Side-chain replacements in a minibinder against a non-heme iron oxygenase ferredoxin subunit

The binder covered a surface of strands and loops, with both hydrophobic and acidic side chains, on the ferredoxin subunit of a non-heme iron oxygenase from Actinomycetota. All structures and binding outcomes described here were computed rather than measured.

Target sequence: MSFVRACSLADLKQDRPLGVHIGDVRVALVRSGDAIYAIHDECSHAKILLSVGDFDPEGPDGPTLECYGHGSRFDLQTGRPLELPATAPVPIYATAIEGDDVLVDLDNPIQES

Starting design, 63 residues: QRRRRFTLVFAFRSKRGSRVVIRVNGLTRRQLLAAIRRARELRAEGAVDAVARYLRELKRKLQ

Computed backbone of the complex, before any changes:
Amino acid sequence: MSFVRACSLADLKQDRPLGVHIGDVRVALVRSGDAIYAIHDECSHAKILLSVGDFDPEGPDGPTLECYGHGSRFDLQTGRPLELPATAPVPIYATAIEGDDVLVDLDNPIQES
Amino acid sequence: QRRRRFTLVFAFRSKRGSRVVIRVNGLTRRQLLAAIRRARELRAEGAVDAVARYLRELKRKLQ
Repeated sequence: MSFVRACSLADLKQDRPLGVHIGDVRVALVRSGDAIYAIHDECSHAKILLSVGDFDPEGPDGPTLECYGHGSRFDLQTGRPLELPATAPVPIYATAIEGDDVLVDLDNPIQES
Repeated sequence: QRRRRFTLVFAFRSKRGSRVVIRVNGLTRRQLLAAIRRARELRAEGAVDAVARYLRELKRKLQ
């Protein structure tokens, strides 16, 4: 089974990033409108958690999380950095809802190339 | 075995830059896994619009 429980839907507040551990994997989750985004919680440039950074739902390029340490913004729909110093994408994951739980597919990260 | 039902939430940017969010309710486990497998195949082919079209058709079929 590739989909695992990440958190309750009630714990995932609108526009507030939530960092979770699923086994050894750190995942940042963001609920915004009808969407739920899941992205690896470590910035590709530095070992800083994206979930503690700023979420921007209204950027011209769509929703982003900003790396707290270096200011690079990551596109939540693709995992790609939008500006330096980060140059490599981070994995994003498919999400699902079962009852009141948010699930993520950790074994099949989505790669944007 | 319980009848587990899943809602797939799929959000991405289309080739034209538009934000696309597709929710597919009422999926069985097998349907969920098949949808992910097909979406991955279409993405690997570079066919982002086909991912959206596939998921929308799946949603319509489950109505």

The binder's first strand formed backbone hydrogen bonding with target Ile97, its second strand lay over target Asp34 and Ala35, and its first helix reached the target's N-terminus. Each variant was built from, and compared with, the best design so far, called the reference.

The helix replacement L33D was predicted to strengthen binding. Leu33 had only grazed target Ser2, and the aspartate found no stable partner, although binder Arg40 gained a hydrogen bond to the backbone of target Asn108. A polar group may suit this peripheral site better than an underused leucine. The variant became the reference.

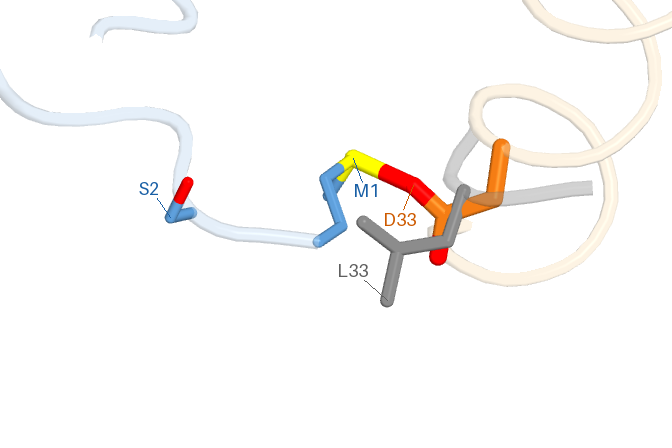
L33D near target Met1 and Ser2, with the old side chain in gray, the new one in orange and target residues in blue. Each close-up shows one of several predicted models, with close polar atoms joined by dashes; some don't hold up in repeat predictions, and the text doesn't count them.

R13N, in the first strand, left predicted binding about the same. Arg13 had formed a salt bridge with target Asp75 and hydrogen bonds with Gln77 and the Asp61 backbone, whereas asparagine bonded only to Gln77. The salt bridge therefore seemed dispensable, though the reference kept arginine.

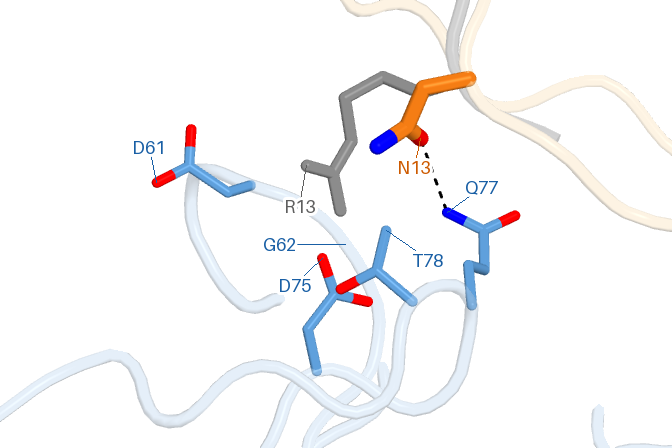
R13N with target Asp61, Asp75 and Gln77.

F6K was predicted to weaken binding severely. In the first strand, Phe6 had rested against target Glu98 and Leu103, and the lysine variant could not be placed reliably on the target. A positive charge near the glutamate was apparently no substitute for the ring's nonpolar surface.

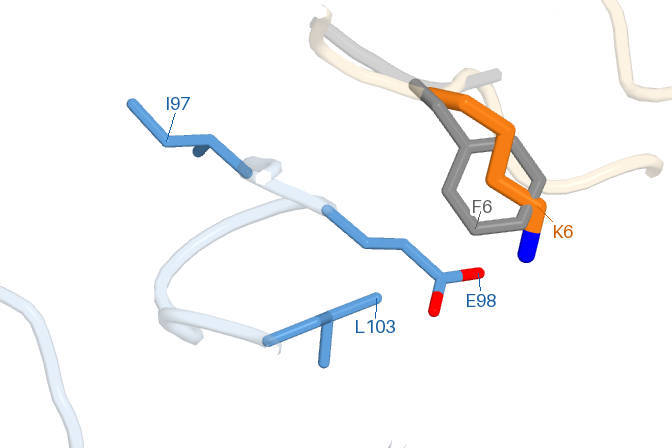
F6K laid onto the reference pose, with target Ile97, Glu98 and Leu103.

With V9I, also in the first strand, predicted binding strengthened. Isoleucine kept valine's contacts with target Ala35 and Ile97, reached target Ile36, and gained backbone hydrogen bonding with Thr95. Its extra carbon probably filled this hydrophobic patch better. Elsewhere, binder Arg19 met target Gln77 and binder Arg40 lost its bond to Asn108. Ile9 was carried forward.

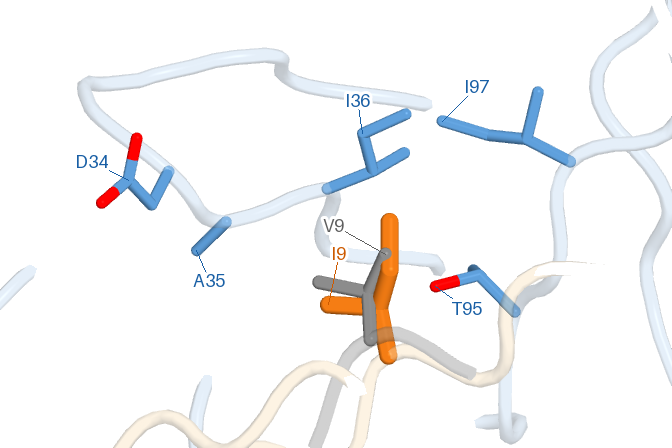
V9I with target Ala35, Ile36, Thr95 and Ile97.

I9L, at the same position, was predicted to weaken binding sharply and was discarded. Leucine retained target Ile36, Thr95 and Ile97 as partners but lost Ala35, and binder Arg23 no longer lay against target Asp34. Because leucine and isoleucine are isomers, shape was the likely cause: valine and isoleucine both branch at the beta carbon, which suits a strand.

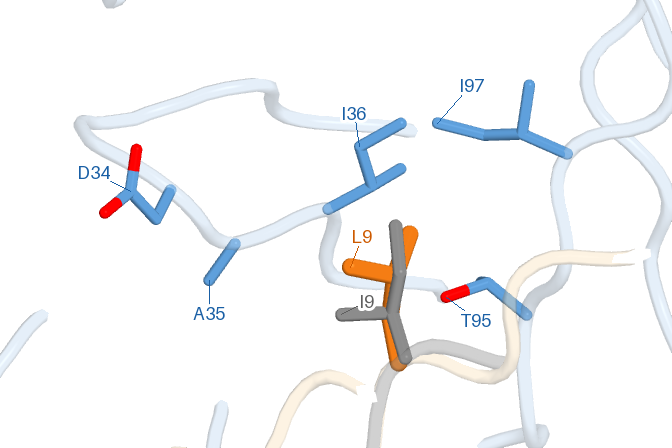
I9L with target Asp34, Ala35, Ile36 and Ile97.

A44R, in the helix, made little difference to predicted binding. Ala44 had no persistent contact with the target, and the longer arginine merely brushed target Ser113. Alanine was retained.

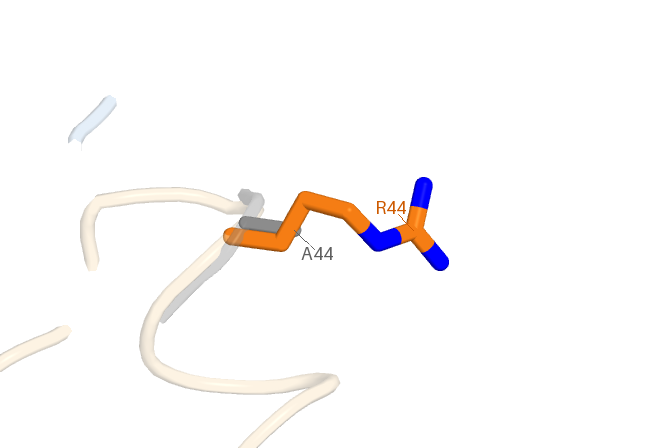
A44R, with no target residue close enough to be drawn.

Together, F12D and R43L were predicted to weaken binding greatly. The backbone of strand residue Phe12 had hydrogen-bonded to target Gln77, while helix residue Arg43 had bonded to the Gln77 backbone and leaned on target Ile110. The variant had no dependable binding mode, and the loss could not be assigned to either replacement alone.

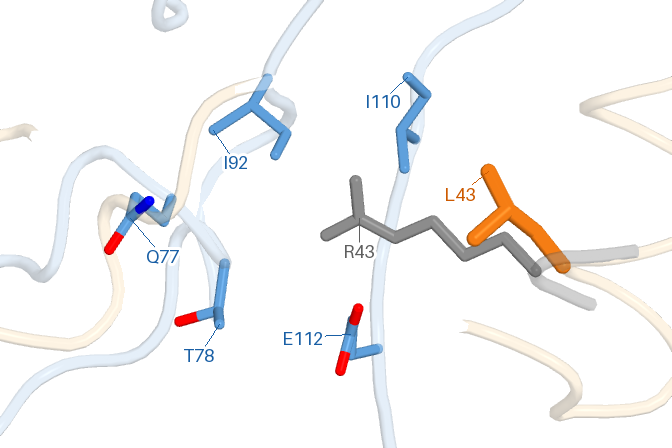
R43L laid onto the reference pose, with target Gln77, Thr78 and Ile110.

Predicted binding was essentially unchanged by F6Y. Tyrosine covered target Glu98 and Leu103 as phenylalanine had, consistent with the ring being the useful feature. The hydroxyl brought no evident benefit, and Phe6 stayed.

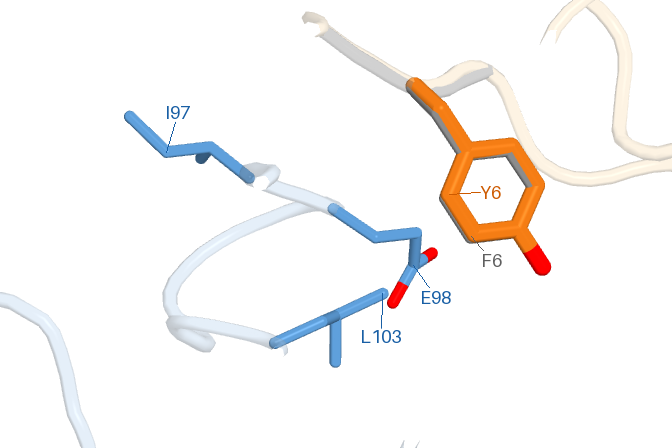
F6Y with target Ile97, Glu98 and Leu103.

V21T, in the second strand, was predicted to weaken binding and was not adopted. Valine and threonine, which are similar in shape, both touched target Ala35, so the contacts did not explain the decline.

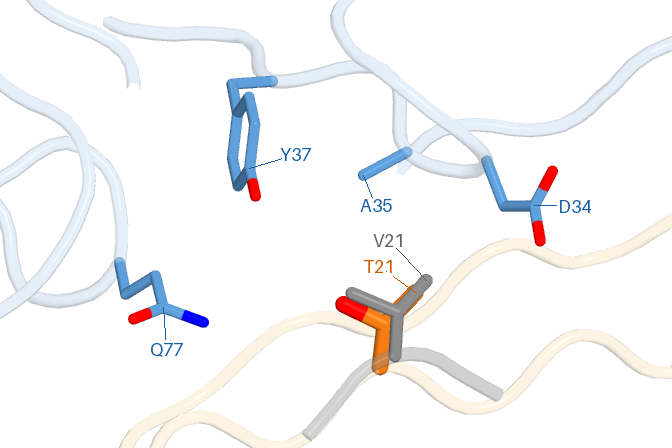
V21T with target Asp34, Ala35 and Tyr37.

The helix replacement R29M weakened predicted binding markedly. Arg29 had made only glancing contact with target Ser2 and Phe3, yet the position of the methionine variant on the target was uncertain. Such light contacts hardly accounted for the effect, although the lost charge may have mattered to this acidic target.

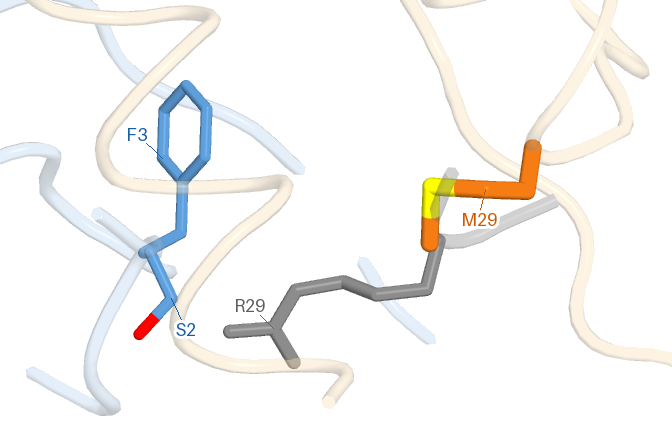
R29M laid onto the reference pose, with target Ser2 and Phe3.

L32E was also predicted to weaken binding greatly. From the helix, Leu32 had nestled against target Phe3 and Ala96, and no credible complex emerged with glutamate. Burying a carboxylate against these nonpolar side chains would be costly, a likely reason for the result.

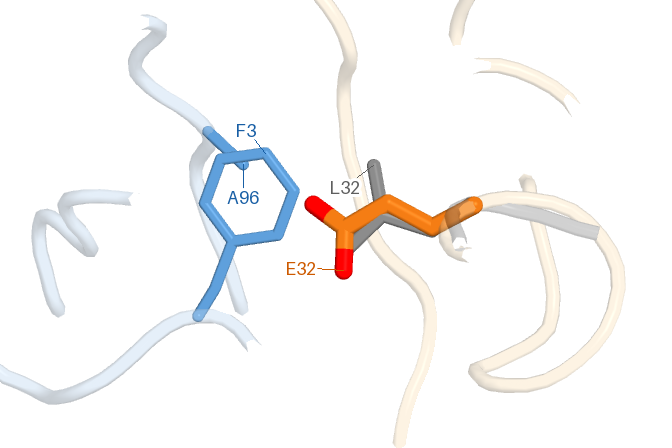
L32E laid onto the reference pose, with target Phe3 and Ala96.

For R4F, in the binder's N-terminal loop, the prediction was much weaker binding. Arg4 had lain along target Glu98 and formed a salt bridge with it. Phenylalanine cannot supply that charge pairing, which may be why the variant lacked a well-defined placement.

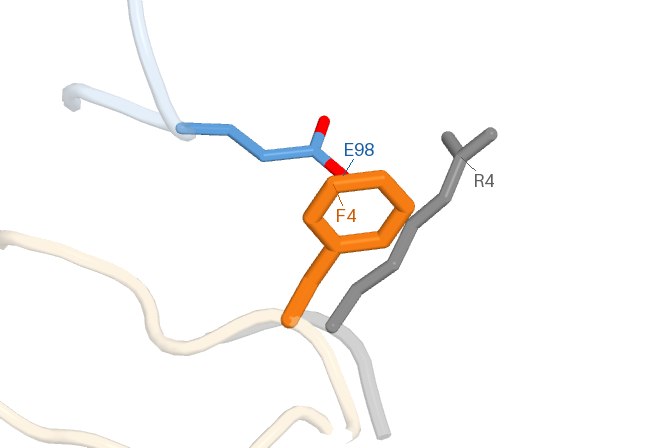
R4F laid onto the reference pose, with target Glu98.

A11N and R19P, one in each strand, were jointly predicted to strengthen binding. Asn11 kept alanine's contact with target Tyr37 and added a hydrogen bond to the backbone of target Ile36. Pro19 gave up arginine's bond to the target Pro57 backbone, stayed against Gln77 and gained nonpolar contact with Pro63. Binder Arg40 recovered its bond to target Asn108, while binder Ile9 lost touch with Ala35. Either replacement could have produced the gain, and both entered the reference.

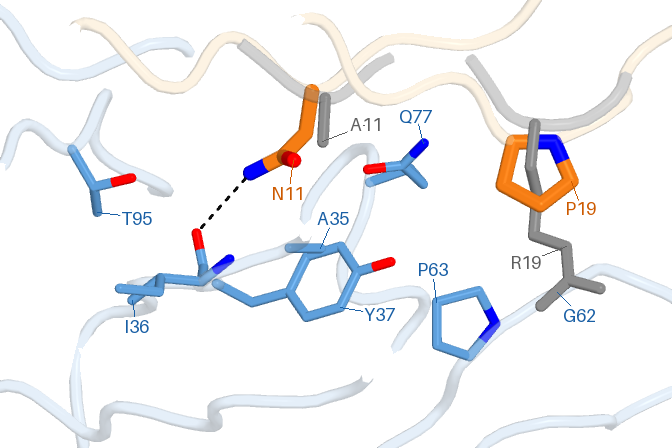
A11N and R19P with target Ile36, Tyr37, Pro63 and Gln77.

Combining R4K with T7V was predicted to weaken binding severely. Arg4 had paired with target Glu98, and the backbone of strand residue Thr7 with that of target Ile97. Although lysine preserves the charge and valine the branched shape, the variant could not be docked with confidence. Their separate effects remained unknown.

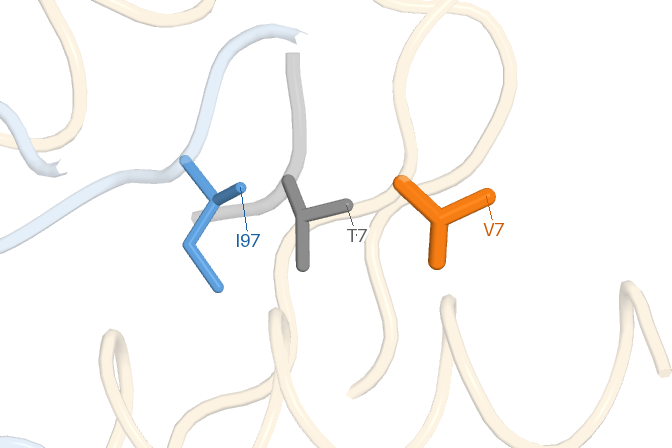
T7V laid onto the reference pose, with target Ile97.

I9H with R23E likewise gave far weaker predicted binding. Ile9 had contacted target Ile36, Ile97 and the Thr95 backbone, and second-strand Arg23 had lain against Asp34 and bonded to its backbone. The variant's orientation was unresolved. A polar ring in the hydrophobic patch, an acid beside target Asp34, or both could have been responsible.

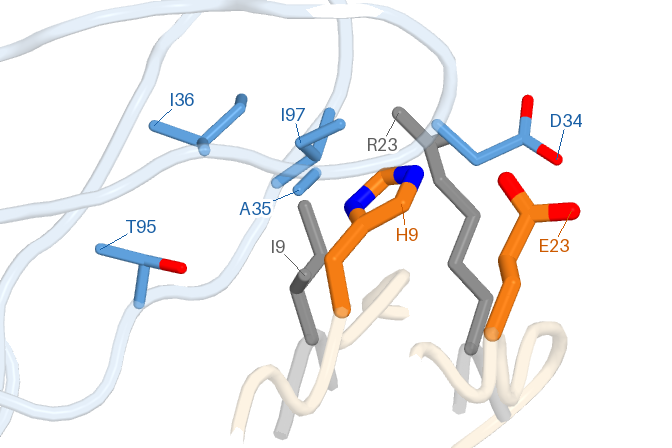
I9H and R23E laid onto the reference pose, with target Asp34, Ile36 and Ile97.

V21T, applied to the reference that now carried Asn11 and Pro19, was predicted to strengthen binding. Threonine touched target Asp34 and Ala35 just as valine did in this background. Binder Ile9 regained Ala35 but lost its bond to Thr95, binder Arg29 bonded to the target Met1 backbone, and binder Arg23 came near the like-charged target Arg31. Helix contacts with target Ala94 and Asn108 loosened. These mixed shifts offered no clear cause, but the reversal suggested that the neighboring replacements had changed what suited position 21. Thr21 was kept.

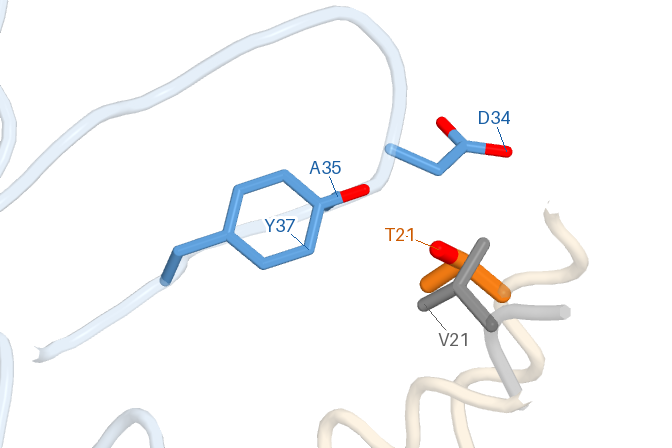
V21T with target Asp34, Ala35 and Tyr37.

On this reference, A44R was predicted to weaken binding greatly. Neither alanine nor arginine engaged the target consistently, so the effect was probably indirect. Among other shifts, binder Ile36 lost target Phe3, and binder Ile9 lost Ala35 while recovering its bond to Thr95. Ala44 remained.

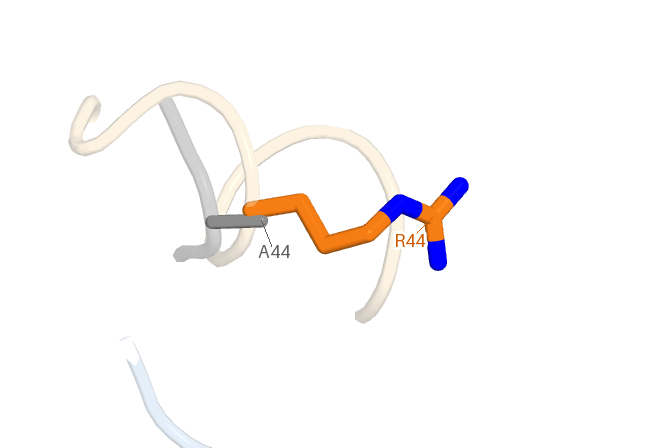
A44R, with no target residue within drawing distance.

F6Y, in the same background, was predicted to weaken binding and was set aside. The ring still met target Glu98 and Leu103, while binder Arg40 exchanged its contact with target Ile110 for one with Asn108, among other rearrangements. The local contacts did not reveal why a previously neutral hydroxyl was now unfavorable.

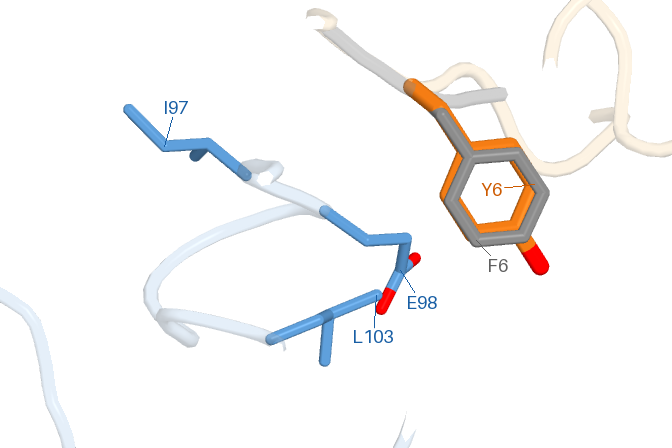
F6Y beside target Ile97, Glu98 and Leu103.

The best design overall carried V9I, A11N, R19P, V21T and L33D. It was predicted to bind far more strongly than the starting design, with a confidently modelled interface.

Final design: QRRRRFTLIFNFRSKRGSPVTIRVNGLTRRQLDAAIRRARELRAEGAVDAVARYLRELKRKLQ

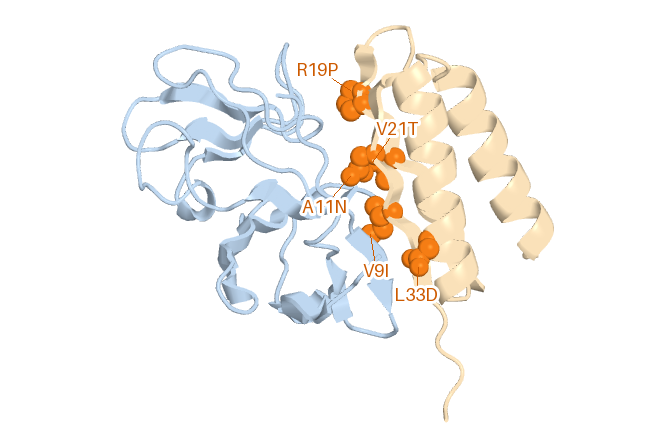
The final complex, with the target in pale blue, the binder in pale orange and side chains that differ from the start as orange spheres.

The predictions favored a binder whose first strand paired with the backbone of target Ile97 and was supported by well-fitted hydrophobic side chains: phenylalanine at position 6 against target Glu98 and Leu103, and beta-branched isoleucine at 9 against target Ala35, Ile36 and Ile97. On the helix, they favored leucine at 32 against target Phe3 and Ala96, with polar aspartate at 33. Arginine was preferred at 4, beside target Glu98, and at 29, near the target's N-terminus, but was replaceable at 13. Asn11 and Pro19, facing target Tyr37 and Pro63 respectively, were supported only as a pair, and Thr21 only in their presence.

The predictions argued against lysine at 6, glutamate at 32, leucine at 9, phenylalanine at 4 and methionine at 29. Tyrosine at 6 and arginine at 44 were neutral at best. Binder Thr7, Phe12, Arg23 and Arg43 were changed only in unfavorable pairs, so retaining them was the cautious choice, although their individual importance was not established.